The target is a STAS domain-containing protein from Amycolatopsis.

Target sequence: MSRPTKGTAVVKANGEVDLGTAPRLWDMLSQRLHGSGTTVIVNLSELEFFGATGVRVLERAQLLAEDRHTLLFVFPGECRSARRMLDLCDREALHVL

Starting minibinder, 79 residues: GPYLDKLKGPVPRIPSSWSKEELIDTAITIAKVLGIIPRLVLRDGKYFAYARRLSDKRWEVTLYDKNGKVLEKEEFEVN

In silico complex, binder last:
Amino acid sequence: MSRPTKGTAVVKANGEVDLGTAPRLWDMLSQRLHGSGTTVIVNLSELEFFGATGVRVLERAQLLAEDRHTLLFVFPGECRSARRMLDLCDREALHVL
Amino acid sequence: GPYLDKLKGPVPRIPSSWSKEELIDTAITIAKVLGIIPRLVLRDGKYFAYARRLSDKRWEVTLYDKNGKVLEKEEFEVN
């Protein structure tokens, strides 16, 4: 049985998230988060690299989600650099899956 | 439920303004989209949503109150 989930969007990132590419990730997330009630799942599992600038983007996106009364979930999957960076941050700052 | 303390890994703490329906719907979506076992709890601890696999494609989400009492169950399919 399918239950419709209102306002959920998935942003799947690929390649690398570093200083040069972090603005692109921000653009993708902010576009989804401007919708009222839109929950966003950012899927980092297929990234080749995720650095500290990516964490800053996610933290900025989480603040925007709170401002819009919605949530951002972060899924690192088996991406080792994403797992490592997210393990170093405050778990209550981001909703990590 | 009482088994949540034994599970390893992150359990996102969701704003307590969320409804039971939103928590369940989100858990189902996470399972369908990512193929992982969803485990969500409200920040105040009032409700927990936890899923389990019944078979390869059949899953069940269960909603618990803070004492581990089952409030709702729903089967769904994950491919």
């Amino acid at each position: 049985m399918s239950r419709p989930t209102k306002g959920t969007a998935v942003v799947k990132a690929n390649g690398e998230v570093d200083l040069g590419t972090a603005p692109r990730l921000w653009d993708m997330l902010s576009q989804r988060l401007h919708g009222s009630g839109t929950t966003v799942i950012v899927n980092l599992s297929e990234l080749e690299f995720f650095g500290a600038t990516g964490v800053r983007v996610l933290e900025r996106a989480q603040l925007l989600a709170e401002d819009r009364h919605t949530l951002l979930f972060v899924f690192p999957g088996e991406c080792r650099s994403a797992r490592r960076m997210l393990d170093l941050c405050d778990r209550e700052a981001l909703h990590v899956l | 439920g009482p088994y949540l303390d034994k599970l390893k890994g992150p359990v996102p703490r969701i704003p307590s303004s969320w409804s039971k329906e939103e928590l369940i719907d989100t858990a189902i979506t996470i399972a369908k989209v990512l193929g992982i076992i969803p485990r969500l709890v409200l920040r105040d601890g009032k409700y927990f949503a936890y899923a389990r696999r019944l078979s390869d494609k059949r899953w069940e989400v269960t909603l618990y109150d803070k004492n581990g009492k089952v409030l709702e169950k729903e089967e769904f399919e994950v491919n």

Structures and binding effects alike are evaluated in silico here, so they are predictions rather than measurements.

The first mutant changes P to T at position 12 of the binder, and it is predicted to be a comparable hit to the starting design. P12, in the binder's first strand, rests against target F73 and H95. Threonine keeps both, reaches target L97 and forms a hydrogen bond to the backbone of target V96. Unlike proline, it has hydrogen bond donors to offer an exposed backbone. Nearby, binder P15 picks up target H95 while binder I14 loses target L71, so the gains and losses may cancel. The starting design remains the incumbent, the best so far and the basis for the next mutant.

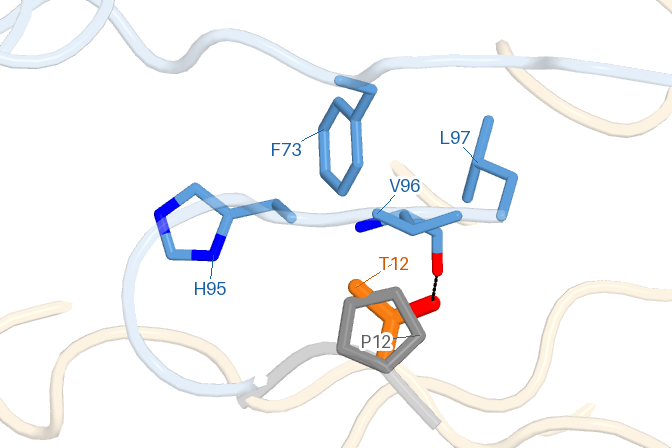
P to T at binder position 12, with the old side chain in gray, the new one in orange, and target F73, H95, V96 and L97 in blue. Each close-up shows one of several predicted models, with close polar atoms joined by dashes; some don't hold up in repeat predictions, and the text doesn't count them.

Next come I to Y at position 30 and L to V at position 34, which together sharply weaken predicted affinity for the target. Both sit in the binder's second helix, where I30 contacts target L97 and L34 lies against target I41 and F75. The mutant cannot be placed reliably on the target, so there are no new contacts to read. Tyrosine may be too bulky and valine too short for this hydrophobic surface, but their effects cannot be separated. Neither is kept.

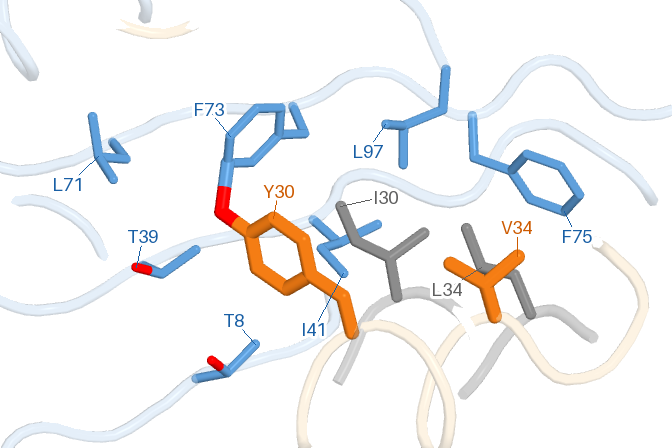
I to Y at position 30 and L to V at position 34, shown with target residues including I41, F73, F75 and L97.

For P to F at position 10 with L to N at position 34, the computed effect is strongly unfavorable for binding. In the incumbent, loop residue P10 leans on target L97, and binder L34 covers target I41 and F75. No dependable binding mode emerges for the mutant. Putting a polar amide against hydrophobic side chains is plausibly costly, and so is trading a compact, rigid proline for a large ring. Either could be responsible, and the pair is dropped.

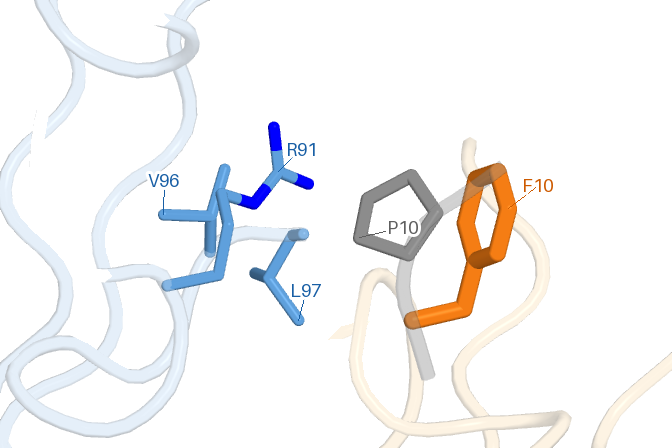
P to F at position 10, shown with target R91, V96 and L97.

Binding-wise, the mutant with only L to T at position 34 is predicted to be impaired. Threonine still touches target F75 but loses target I41, and a new contact between binder I36 and target L97 does not make up for it. My reading is that leucine has the length and hydrophobicity to span these two target strand residues, which a short, partly polar side chain lacks. L34 stays.

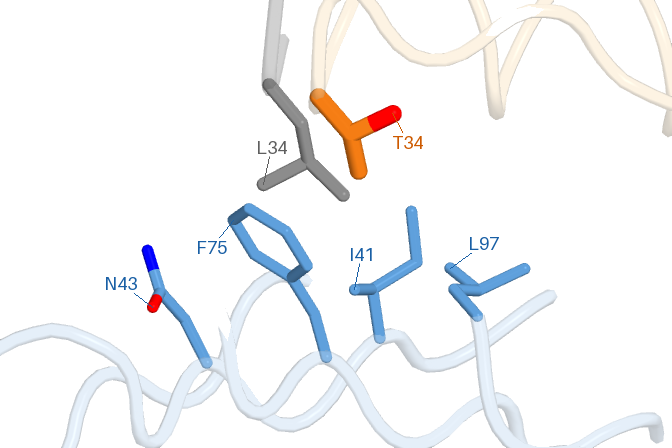
L to T at position 34, beside target I41, N43, F75 and L97.

The modelled binding verdict on I to F at position 30 is that it worsens. Isoleucine sits against target L97, whereas with phenylalanine the binder's placement is too uncertain to assign contacts. Both side chains are hydrophobic, so that property alone seems insufficient. A broad, flat ring probably fits poorly in the space isoleucine occupies, and the incumbent keeps I30.

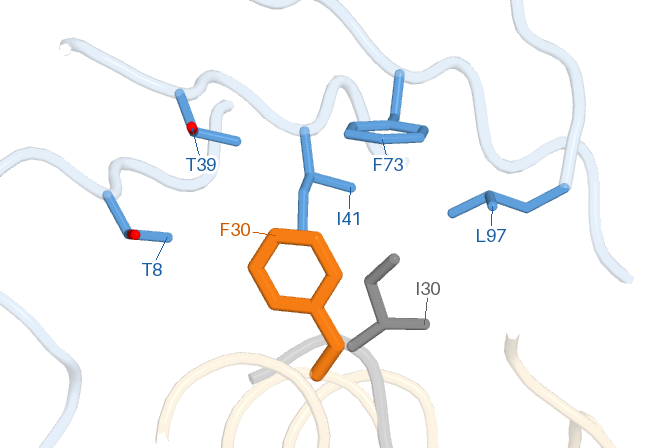
I to F at position 30, with target T8, T39, I41, F73 and L97.

If I had to sum up the prediction for P to M at position 12, it'd be much worse. Proline's contacts with target F73 and H95 give way to a complex with no trustworthy arrangement. Since threonine is tolerated here, proline itself is not essential. More likely, this strand position suits a compact residue and has trouble accommodating a long, flexible one. Methionine is discarded.

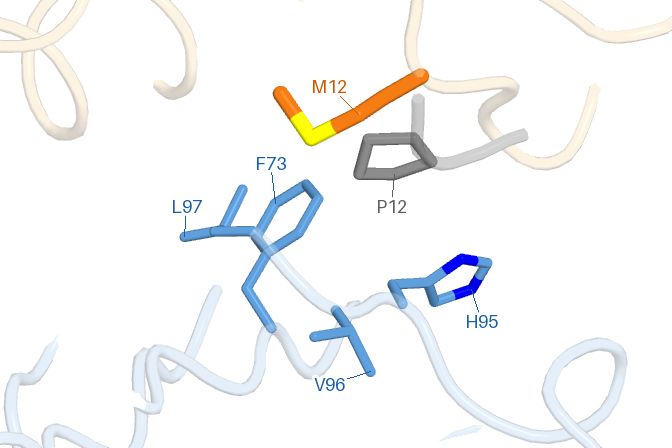
P to M at position 12, with target F73, H95, V96 and L97.

The binder with E to V at position 75 is expected to be a comparable hit to the incumbent. This position lies in the binder's fifth strand, and neither glutamate nor valine makes a lasting contact with the target. That probably explains why removing a charge matters so little. The substitution is not carried forward.

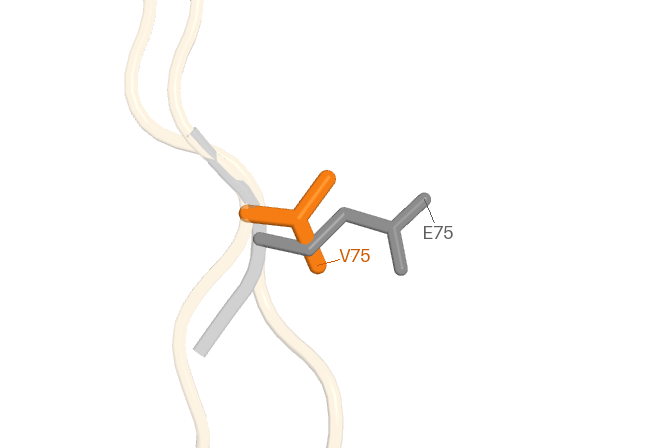
E to V at binder position 75, with no target residue close enough to be drawn.

Combining I to T at position 30 with E to A at position 75 greatly weakens predicted affinity. In the incumbent, I30 meets target L97 and E75 has no regular partner on the target, while the mutant has no well-defined docking at all. I suspect the smaller, more polar threonine, given that binder position 75 tolerates valine. Neither of these substitutions is tested alone, though, so that remains a guess. Both are left behind.

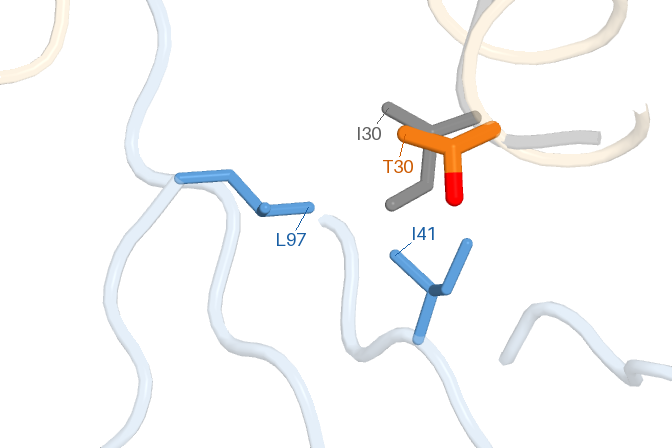
I to T at position 30, near target I41 and L97.

For T to S at position 29, the computed effect is favorable for binding. T29, in the binder's second helix, rests against target T8. Serine preserves that contact and adds a hydrogen bond to the same residue, while binder W18 gains contact with target H69. Dropping the methyl group may ease the fit and let the hydroxyl orient more freely, although the hydrogen bond need not be the cause of the gain. This mutant becomes the incumbent.

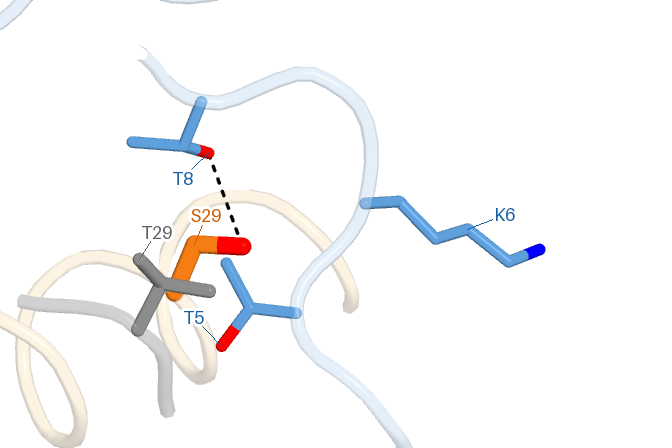
T to S at position 29, alongside target T5, K6 and T8.

In terms of binding, the mutant with D to S at position 25 and L to V at position 40 is predicted to be impaired. D25, in the binder's second helix, forms a salt bridge with target R3, whereas serine only grazes target P4. In the binder's second strand, L40 reaches target F73, but the shorter valine has no stable contact.

The binder also shifts on the target. Its I30, I37 and L42 gain contacts with target I41, F75 and F73 respectively, while its P12 loses target F73 and its W18 loses target H69 and T70. With two substitutions and a rearranged interface, the decline cannot be pinned on one lost interaction. The incumbent stands.

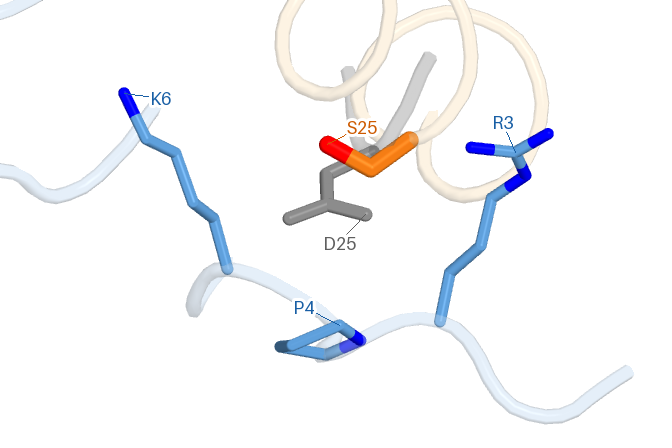
D to S at position 25, with target R3, P4 and K6.

The verdict on W to L at position 18 is improved predicted binding. Tryptophan in this binder loop spreads across target H69, T70 and L71, while leucine touches only L71. Target L71 also gains binder P15 as a partner and loses binder I14. The contacts alone don't explain the improvement, but a smaller hydrophobic side chain may let the loop settle more comfortably around that target leucine. L18 joins S29 in the new incumbent.

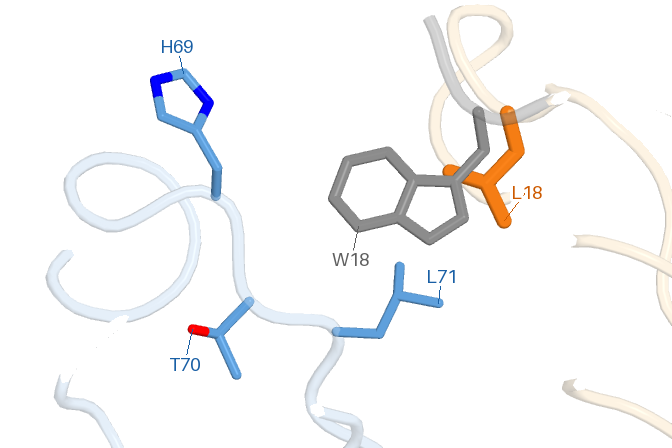
W to L at position 18, next to target H69, T70 and L71.

Summed up in a word, the prediction for P to T at position 12 plus I to Q at position 37 is better. In this incumbent, P12 contacts only target H95. Threonine touches target F73, H95, V96 and L97 and hydrogen bonds to the V96 backbone. Binder position 37, in a loop, has no persistent target contact as either isoleucine or glutamine. Elsewhere, binder R43 gains a salt bridge with target E92 and a hydrogen bond to its backbone, binder P15 gains target H95, and binder L40 loses target F73.

It is tempting to credit the threonine, but on its own it is neutral in the starting design. The difference could come from Q37, from the S29 and L18 now present, or from the combination. Both substitutions go into the incumbent.

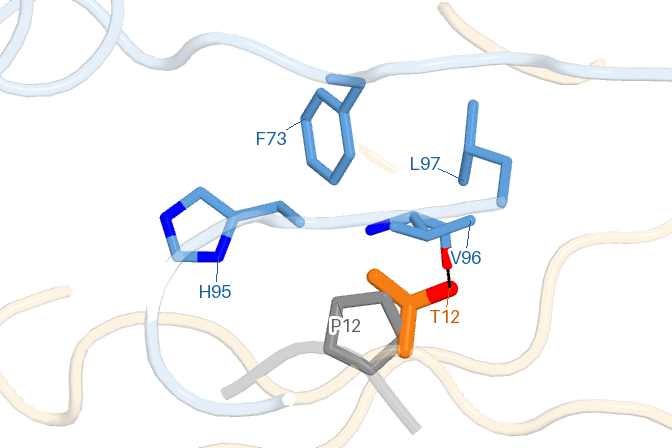
P to T at position 12, shown with target F73, H95, V96 and L97.

A binder with E to D at position 22 is modelled as a comparable hit to the incumbent. The side chain, in the second helix, keeps its negative charge and shortens by one carbon. Neither version engages the target consistently, so there seems to be little to gain or lose. E22 is retained.

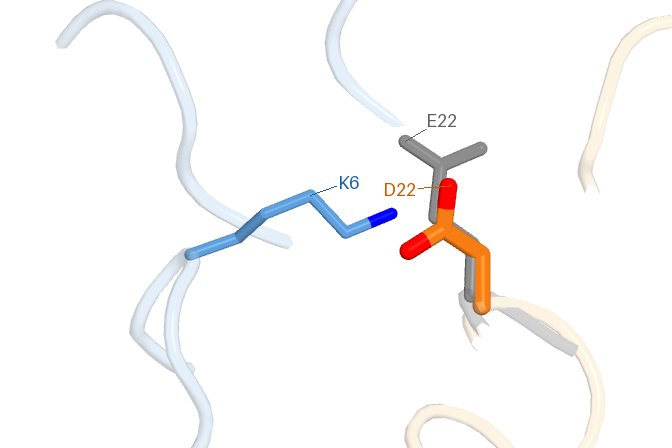
E to D at position 22, with target K6.

Changing S to D at position 29 leaves predicted affinity about where it is. In the current incumbent, S29 only brushes target T5, K6 and T8, without the hydrogen bond seen earlier. Aspartate does form a hydrogen bond to target T8, but the cost of partly removing a charged group from water may offset it. A hydrogen bond here evidently does not guarantee a gain, and S29 stays.

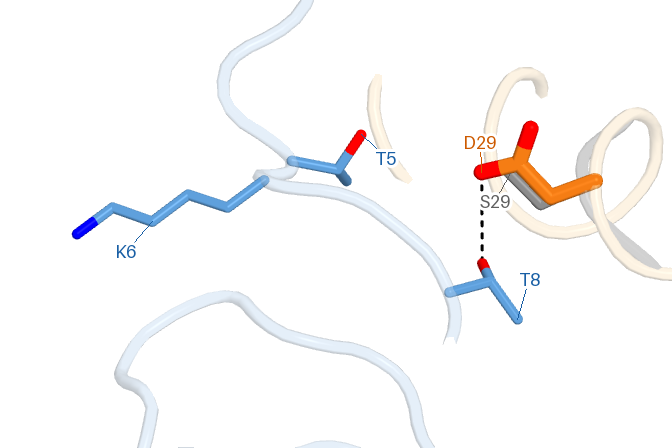
S to D at position 29, beside target T5, K6 and T8.

For I to V at position 28, the computed effect on binding is neutral. Isoleucine, in the binder's second helix, makes only glancing contact with target R3, while valine sits against it more fully. A small packing change against a flexible arginine near the target's N terminus is probably worth little. The incumbent is unchanged.

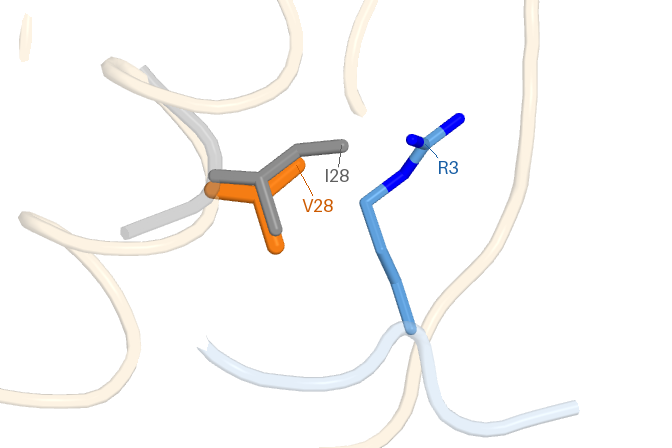
I to V at position 28, with target R3.

Binding-wise, the mutant with D to Y at position 25 is predicted to be essentially unchanged. Aspartate lies against target R3 and forms a salt bridge with it, and tyrosine gives up both for a light touch on target P4. This suggests that the salt bridge is dispensable. It also hints that the earlier decline with binder S25 and V40 involves more than that lost charge pair. D25 is kept.

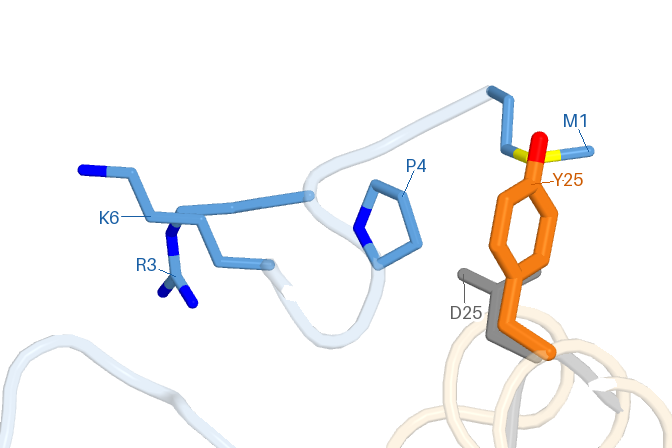
D to Y at position 25, with target M1, R3, P4 and K6.

The best design overall carries P to T at position 12, W to L at position 18, T to S at position 29 and I to Q at position 37. It is predicted to bind far better than the starting design, and its interface is modelled with confidence.

Final sequence: GPYLDKLKGPVTRIPSSLSKEELIDTAISIAKVLGIQPRLVLRDGKYFAYARRLSDKRWEVTLYDKNGKVLEKEEFEVN

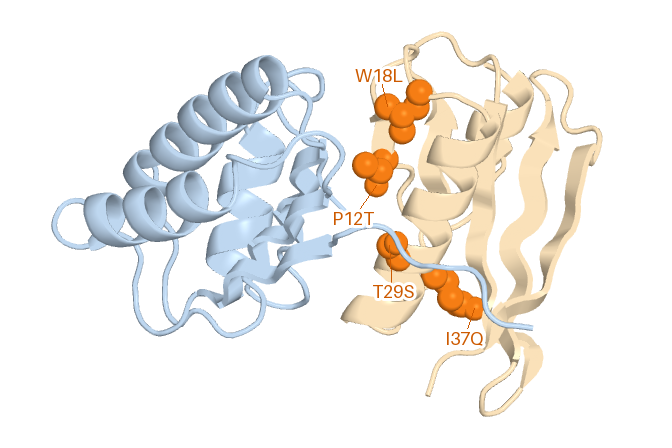
The whole final complex, with the target in pale blue, the binder in pale orange and the side chains that differ from the start as orange spheres.

What the predictions favor against this target is well-fitted aliphatic packing over its hydrophobic strand residues and nearby L97. Binder I30 covers target F73 and L97, and binder L34 spans target I41 and F75, with support from binder I14, T26, V33 and I36. Around that core, they favor a compact residue at binder position 12, where threonine can bond to the target's V96 backbone, leucine over tryptophan at position 18 against target L71, and serine over threonine at position 29, where aspartate is also tolerated. Binder Q37 belongs to the favored combination, though its own contribution is unknown.

Charged binder residues complete the modelled interface, with R43 pairing with target E92 and both D25 and E74 pairing with target R3, although D25 appears replaceable. The clearest things to avoid in the binder are methionine at position 12, phenylalanine at 30 and threonine at 34. Every mutant that replaces I30 or L34, alone or in a pair, is predicted to bind worse, so those are the side chains I would preserve first.